# Nanobody design against a bacterial antibiotic biosynthesis monooxygenase

An aspartate at the end of a helix was the landmark of this site on a bacterial antibiotic biosynthesis monooxygenase. The starting binder, a 125-residue nanobody, gathered its CDR2 loop around that aspartate and reached with CDR3 toward nearby hydrophobic side chains. All structures here were computer models, and all binding outcomes were predictions drawn from them.

Target sequence: MSQIAIIVEFQLEPGKQAQFEKLIRAHAERSLKEEKGCLRFEVLQAIDSDGSLIADCIWLTELYESAEAVKEHEDSPRMPILGEAIGSLVANKRLIKAAII

Starting nanobody: QVQLVESGGGLVQAGGSLRLACIASGRTISDFYVAWFRQAPGKEREFVAAISRYKGYTYYGESVKGRFTISRDNAKNTVYLQMNRLKPEDTAVYFCAAIQDPWFFDFKPSSFDFWGQGTQVTVSS

Co-folded model of the target and the binder:
Amino acid sequence: MSQIAIIVEFQLEPGKQAQFEKLIRAHAERSLKEEKGCLRFEVLQAIDSDGSLIADCIWLTELYESAEAVKEHEDSPRMPILGEAIGSLVANKRLIKAAII
Amino acid sequence: QVQLVESGGGLVQAGGSLRLACIASGRTISDFYVAWFRQAPGKEREFVAAISRYKGYTYYGESVKGRFTISRDNAKNTVYLQMNRLKPEDTAVYFCAAIQDPWFFDFKPSSFDFWGQGTQVTVSS
Repeated sequence: MSQIAIIVEFQLEPGKQAQFEKLIRAHAERSLKEEKGCLRFEVLQAIDSDGSLIADCIWLTELYESAEAVKEHEDSPRMPILGEAIGSLVANKRLIKAAII
Repeated sequence: QVQLVESGGGLVQAGGSLRLACIASGRTISDFYVAWFRQAPGKEREFVAAISRYKGYTYYGESVKGRFTISRDNAKNTVYLQMNRLKPEDTAVYFCAAIQDPWFFDFKPSSFDFWGQGTQVTVSS
């Protein structure tokens, strides 16, 4: 079974990055600690080609051992709680799900 | 594409019970995070209950907690809403709704991609 990568780009509402980071870092930490199938979960500050920070733009890179591990993550009781908490902080999001080849 | 069809609505006396069914076709219901919403005349759709697609965690709106139970029967490709101790304020059209990829969502109607046509529940005094 292929490992699955999840890549998320968040565009945040102005002034919301500190609050968003607190919530999403806790989510990342809990996922890594509690889900054995969660192999990597990184929270990234977007930067441009010159290395300058792109304000209000945060990326996630996640790696799961299998499609089953992704289903377990998606099912977590923390997911709708997180969704509600971050809803007003996020202007747009884009999610990519990909199999490692 | 999944098609969702609700059934089991009707007229019931206050204090009574009904069981609604949300039957899926085209796809397996357990591939989806499923919720019930309801809409009374002139009001917005209100979250009622939800069940997660893998472990079957359940969630309830505050006004129905303790009275309603959501469950899933994968063999029948169906999600149920058992409604007990019904009150006149439970009168509404009840909708089944689903999300396939439940990432960063909440229990607002805008989070749900697939909807049934609804079934009327009327609770008389």

Numbering runs sequentially along each chain and follows no antibody scheme. Each mutant was built on and compared with the baseline, the best design up to that point. All changes were in the nanobody.

## 1. D106S and K108R

The D106S/K108R mutant was predicted to bind more avidly than the baseline. In CDR3, D106 had rested against target E84, while K108 had made no lasting contact. Serine hydrogen-bonded to E84 and arginine formed a salt bridge with it. Removing an acid beside the glutamate and supplying a positive partner could both have helped. Both changes were carried forward.

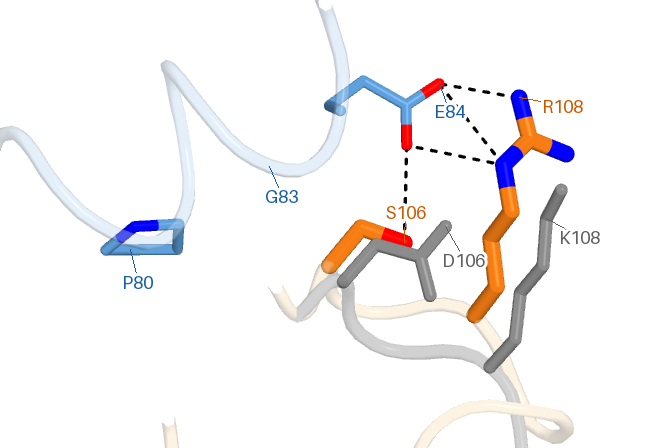
D106S and K108R near target P80, G83 and E84, with old side chains gray, new ones orange and target residues blue. Only one of the repeated predictions is pictured each time, with dashes for its possible hydrogen bonds; the description keeps to bonds found in a majority of the models.

## 2. Y57F and F107I

The predicted binding outlook for Y57F with F107I was strongly negative. Phenylalanine at CDR2 position 57 lay against target D75 and P77 as tyrosine had, and isoleucine at CDR3 position 107 still met target P80. Binder S106 lost its hydrogen bond to E84, and binder R53 sat near the like charge of target K97. These shifts hardly explained so large a drop. The baseline stood.

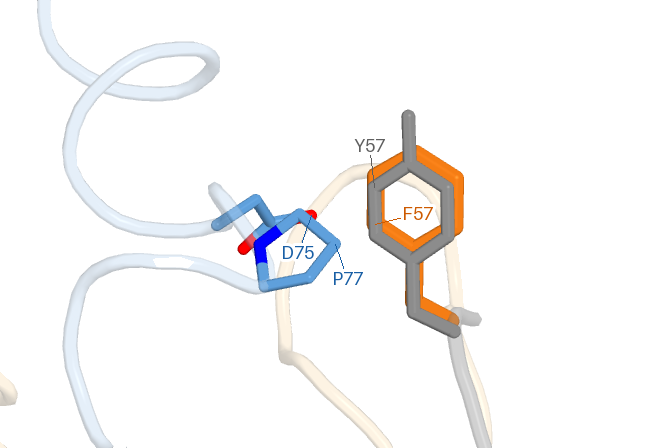
Y57F beside target D75 and P77.

## 3. R53S and Y57R

R53S with Y57R was flagged for a possible gain in predicted affinity. In CDR2, serine gave up R53's salt bridge with target E74 but kept the backbone hydrogen bond to target D75. Arginine at 57 preserved the contact with target P77 and hydrogen-bonded to the backbone of D75.

Elsewhere, binder Y33 bonded to the backbone of E74, and binder F104 reached target L60. The new hydrogen bonds may have outweighed the lost salt bridge. The pair entered the baseline.

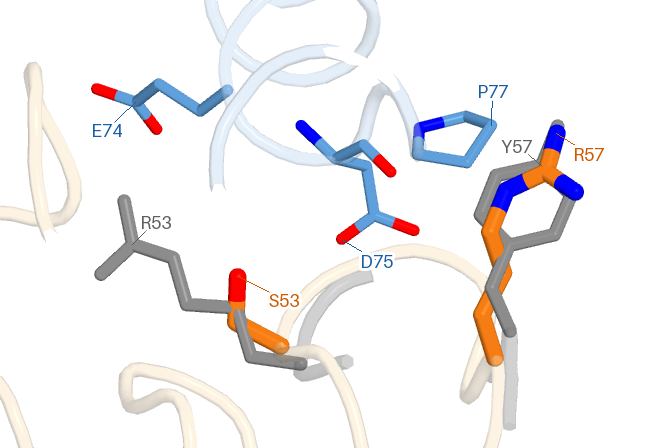
Y57R and R53S with target E74, D75 and P77.

## 4. S53N and F107R

The S53N/F107R mutant was expected to bind far less avidly than the baseline. It could not be placed reliably on the target, so its contacts were unknown. Previously, S53 had made a backbone hydrogen bond to target D75, and F107 had covered target P80. A charged arginine may have suited that nonpolar ring poorly, though asparagine could also have contributed. Neither change was kept.

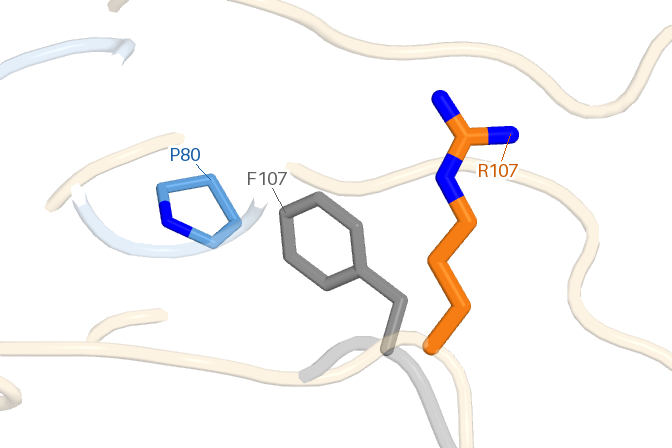
F107R near target P80, with the mutant overlaid on the baseline's pose.

## 5. T28S and W103N

For T28S with W103N, the computed binding outlook was positive. CDR1 position 28 made no persistent contact with either side chain. In CDR3, W103 had spread across target I6, H73, E74, M79 and L95. Asparagine touched only E74 and L95 of these, kept a hydrogen bond to E74 and added a backbone hydrogen bond to target K93.

Binder D101 gained a salt bridge with K93, Y33 bonded to the backbone of target D75, and F104 reached target I24, although S106 lost its bond to E84. The smaller residue may have let its neighbors settle more closely, but it was never tested without T28S. Both changes were carried forward.

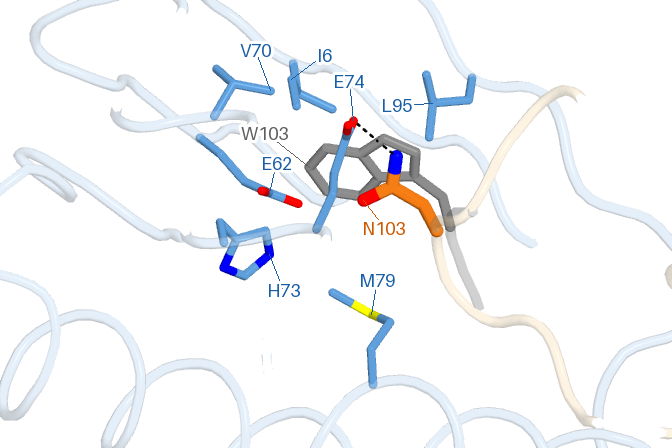
W103N among target I6, E62, H73, E74, M79 and L95.

## 6. R57Y and N103Y

R57Y with N103Y drew a flag for a possible loss of predicted affinity. Y57 lay against target D75 and P77 without arginine's hydrogen bond. Y103 covered the patch that tryptophan once had and kept the backbone bond to target K93, but did not hydrogen-bond to E74. Binder S53 gained a bond to D75, while the D101–K93 salt bridge and binder F105's contact with target M79 disappeared. Broader coverage apparently did not repay the polar losses, and the baseline stayed.

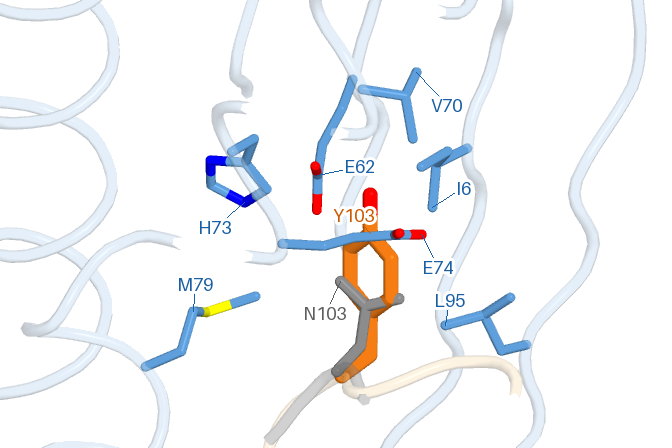
N103Y among target I6, H73, E74, M79 and L95.

## 7. G56L and F105Y

The G56L/F105Y mutant was predicted to bind much less avidly than the baseline. G56 in CDR2 had grazed target D75, whereas leucine found no stable partner. Y105 in CDR3 met target M79 and P80 just as phenylalanine had. Binder Y54 lost its backbone bond to D75, though Y33 and R57 gained polar contacts with that residue. Replacing a flexible glycine may have strained CDR2, or the added hydroxyl may have suited a nonpolar spot poorly. Both changes were dropped.

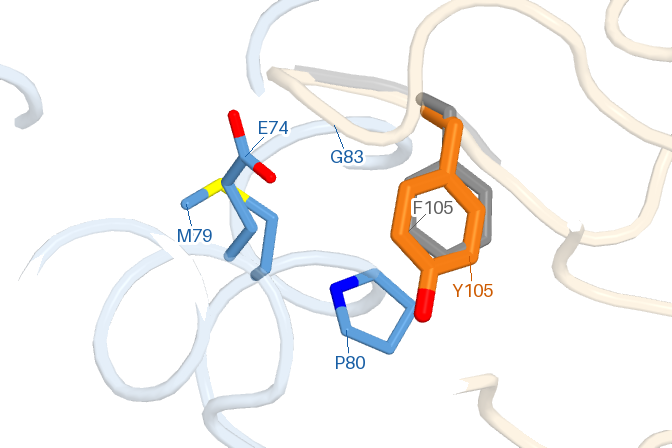
F105Y near target E74, M79, P80 and G83.

## 8. P102S and F105L

The modeled binding outlook for P102S with F105L was sharply negative. In CDR3, P102 had pressed against target E74, but serine only brushed it and its neighbors. L105 left target M79 and P80 for G83 and I86.

Binder D101 switched its salt bridge from target K93 to K71, and the N103–E74 and Y33–D75 hydrogen bonds broke. A new R57–D75 salt bridge and F104–P80 contact did not compensate. CDR3 seemed to have shifted in its seat, and the baseline was retained.

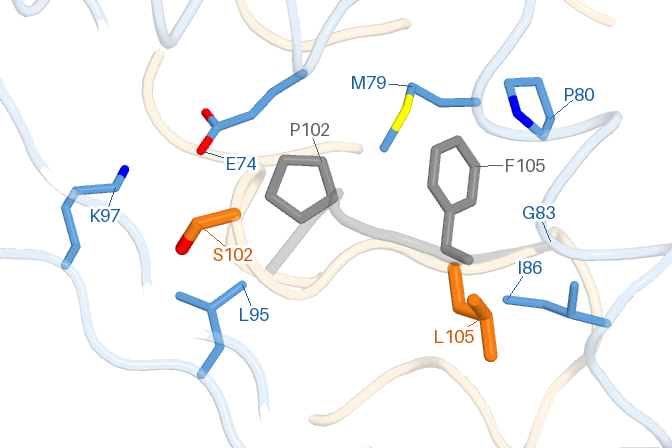
F105L and P102S with target E74, M79, P80, G83 and I86.

## 9. D101Q and N103F

D101Q with N103F was flagged for a possible drop in predicted affinity. D101 had sat near the like charge of target E74 while pairing with target K93. Neutral glutamine had neither interaction and only skimmed target L95. F103 contacted target I6, H73, E74 and L95, but its ring could not hydrogen-bond to E74. Binder F104 took over the backbone bond to K93, and Y33 lost its bond to D75. Any relief from repulsion seemed too small to cover these losses, and neither change was kept.

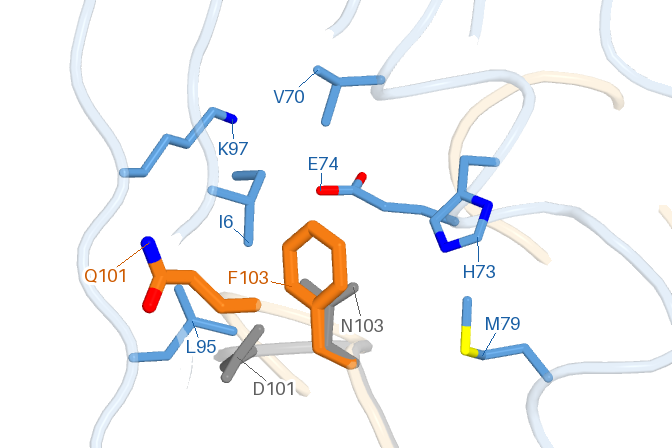
N103F and D101Q near target I6, H73, E74, L95 and K97.

## 10. Y33K and S53K

The Y33K/S53K mutant was expected to bind far more weakly than the baseline. Modeling gave no trustworthy arrangement of the complex. Y33 in CDR1 had leaned on target E74 and hydrogen-bonded to the backbone of E74 and D75, while S53 had also bonded to D75. Lysines might seem suited to two acids, but charge probably could not replace that precise fit. The baseline stood.

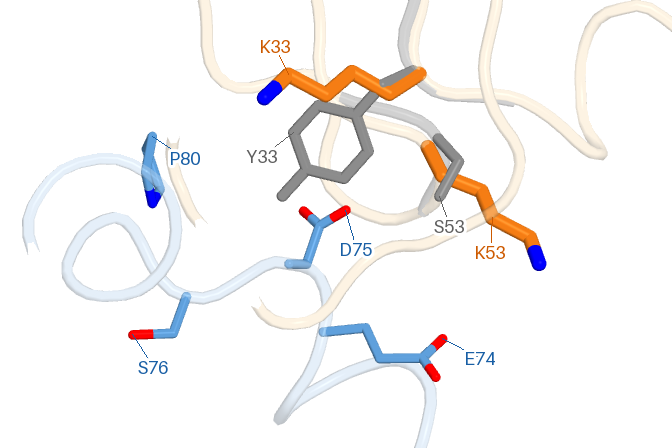
Y33K and S53K near target E74, D75, S76 and P80, with the mutant overlaid on the baseline's pose.

## 11. Y59L and F105V

For Y59L with F105V, the predicted binding outlook was very poor. This mutant's position on the target was too uncertain to read contacts from. Y59 in CDR2 and F105 in CDR3 had both rested on target P80, with F105 also touching M79. Aromatic rings stack well against proline, and the smaller branched side chains may have left it poorly covered. Both changes were discarded.

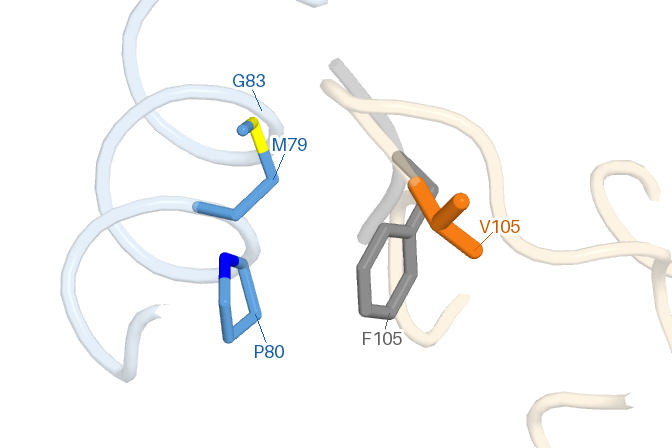
F105V near target M79, P80 and G83, with the mutant superimposed on the baseline's pose.

## 12. S53V and D101L

S53V with D101L raised a flag for a possible large loss of predicted affinity. Valine kept serine's backbone bond to target D75. Leucine gave up aspartate's salt bridge with target K93 and made only glancing contact with E74. Binder Y33 lost its bonds to the backbone of E74 and D75, and N103 lost its bond to E74. The two hydrophobic side chains probably unsettled this polar network, and the baseline was unchanged.

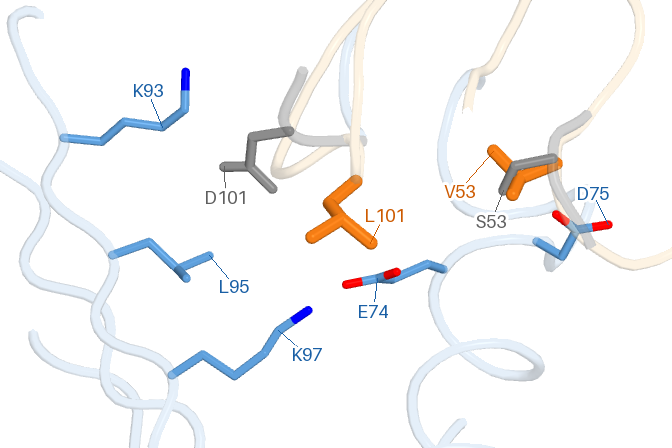
D101L and S53V with target E74, D75, K93, L95 and K97.

## 13. G56S and P102L

The G56S/P102L mutant was predicted to bind far less avidly than the baseline. Serine touched target D75 as lightly as glycine had, and leucine took proline's place against target E74. However, binder N103 lost both its hydrogen bond and its packing with E74, and D101 moved away from that acid. Proline's rigid ring may have been holding its neighbors in position, though the loss of glycine could also have mattered. Neither change was adopted.

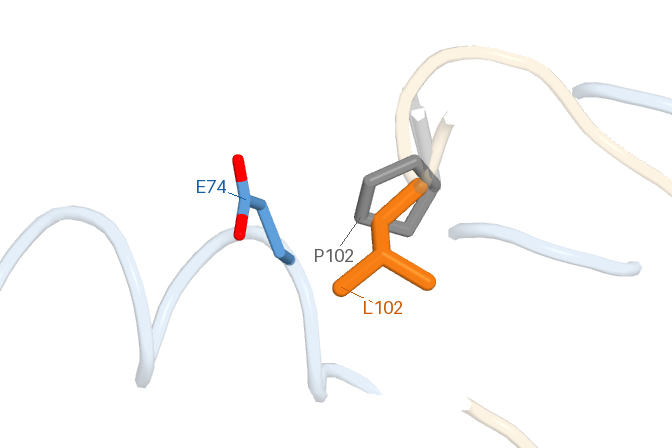
P102L beside target E74.

## 14. P102L and F105L

The computed binding outlook for P102L with F105L was strongly negative. L102 reached beyond target E74 to L95 and K97, while L105 again traded M79 and P80 for G83 and I86. As in mutant 8, binder D101 swapped K93 for K71, F104 met P80, and the N103–E74 and Y33–D75 bonds were lost. The shared F105L may have driven this rearrangement, but the N103–E74 bond broke in every mutant lacking P102. The baseline stayed.

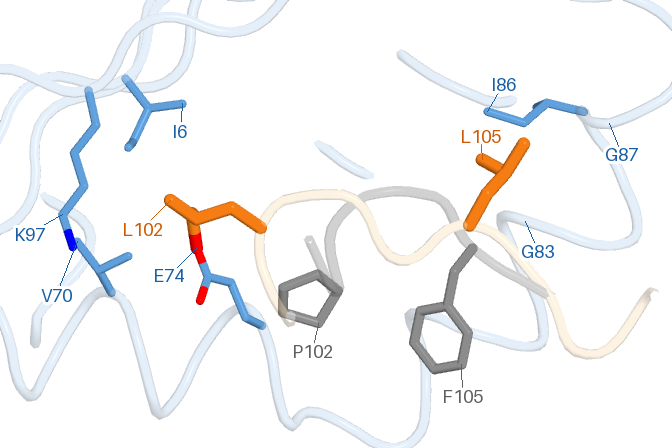
F105L and P102L with target E74, G83, I86 and K97.

## 15. R57Y and N103F

R57Y with N103F was flagged for a possible steep fall in predicted affinity. Y57 again touched target D75 and P77 without arginine's hydrogen bond. F103 lay against target I6, E74 and L95 and made neither of asparagine's hydrogen bonds. The D101–K93 salt bridge vanished, although binder S53 gained a bond to D75 and F104 a backbone bond to K93.

This mutant differed from mutant 6 only by the hydroxyl at 103 and fell further, suggesting that some polarity helped there. It was set aside.

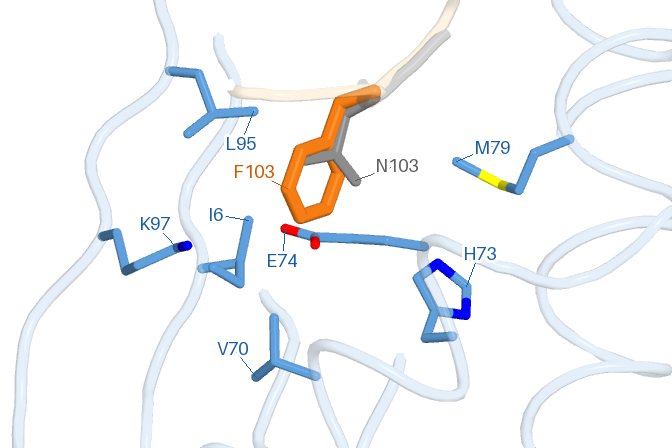
N103F among target I6, H73, E74, M79 and L95.

## 16. K55I and F104L

The K55I/F104L mutant was expected to bind much less avidly than the baseline. In CDR2, isoleucine kept the backbone bond to target D75 but lost K55's salt bridge with target E72. In CDR3, F104 had filled a largely hydrophobic pocket formed by target V8, F10, I24, H27, L60, L82, I86 and K93. Leucine added a contact with M79 and a backbone bond to K93, but no longer reached V8, I24 or L60.

Binder S53 gained a bond to D75, while Y33's hydrogen bonds and the D101–K93 salt bridge disappeared. An underfilled pocket and the lost charge pairs were both plausible causes. Neither change was kept.

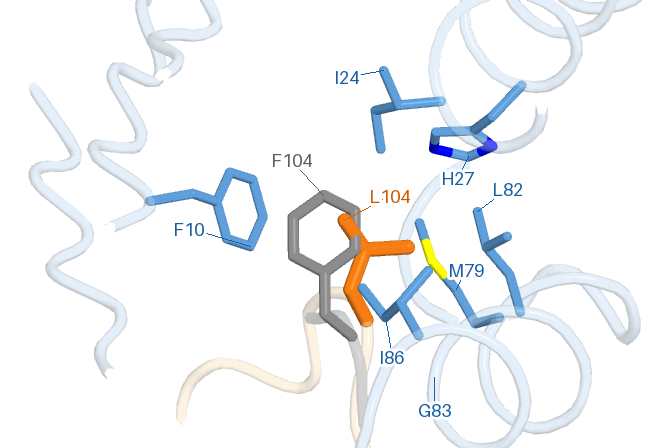
F104L among target F10, I24, H27, M79, L82 and I86.

## The resulting design

Mutant 5 was the best design overall, carrying T28S, R53S, Y57R, W103N, D106S and K108R. It was predicted to bind far better than the starting nanobody, and its interface was modeled with confidence.

Final nanobody: QVQLVESGGGLVQAGGSLRLACIASGRSISDFYVAWFRQAPGKEREFVAAISSYKGRTYYGESVKGRFTISRDNAKNTVYLQMNRLKPEDTAVYFCAAIQDPNFFSFRPSSFDFWGQGTQVTVSS

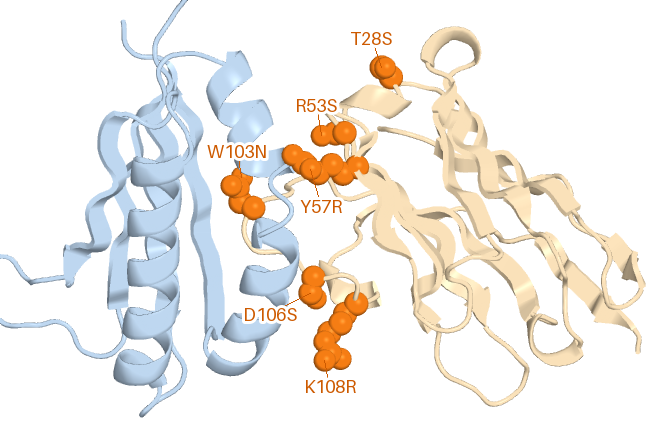
The final complex, with the target pale blue, the nanobody pale orange and side chains that differ from the start as orange spheres.

## What the predictions favored

Changes always came in pairs, so preferences at single positions remained inferences. The predictions favored aromatic side chains on the target's nonpolar surfaces: binder F104 in the pocket around V8, F10, L60 and I86, and binder Y59, F105 and F107 around P80.

Around target E74 and D75, they favored well-placed hydrogen bonds, supplied by binder Y33, the CDR2 residues from S52 to K55, R57 and a compact, polar N103. Charged partners completed the interface, with binder K55 meeting target E72, D101 meeting K93 and R108 meeting E84. A serine at binder position 106 was favored alongside that arginine, in place of an acid facing E84.

The models argued against replacing the binder's G56 or P102, which may have set the loop shapes. They also disfavored pairs of changes that swapped out the interface aromatics, removed the charge at 101 or put a ring back at 103. Wider contact at one position tended to be a poor trade when it cost hydrogen bonds and salt bridges around it.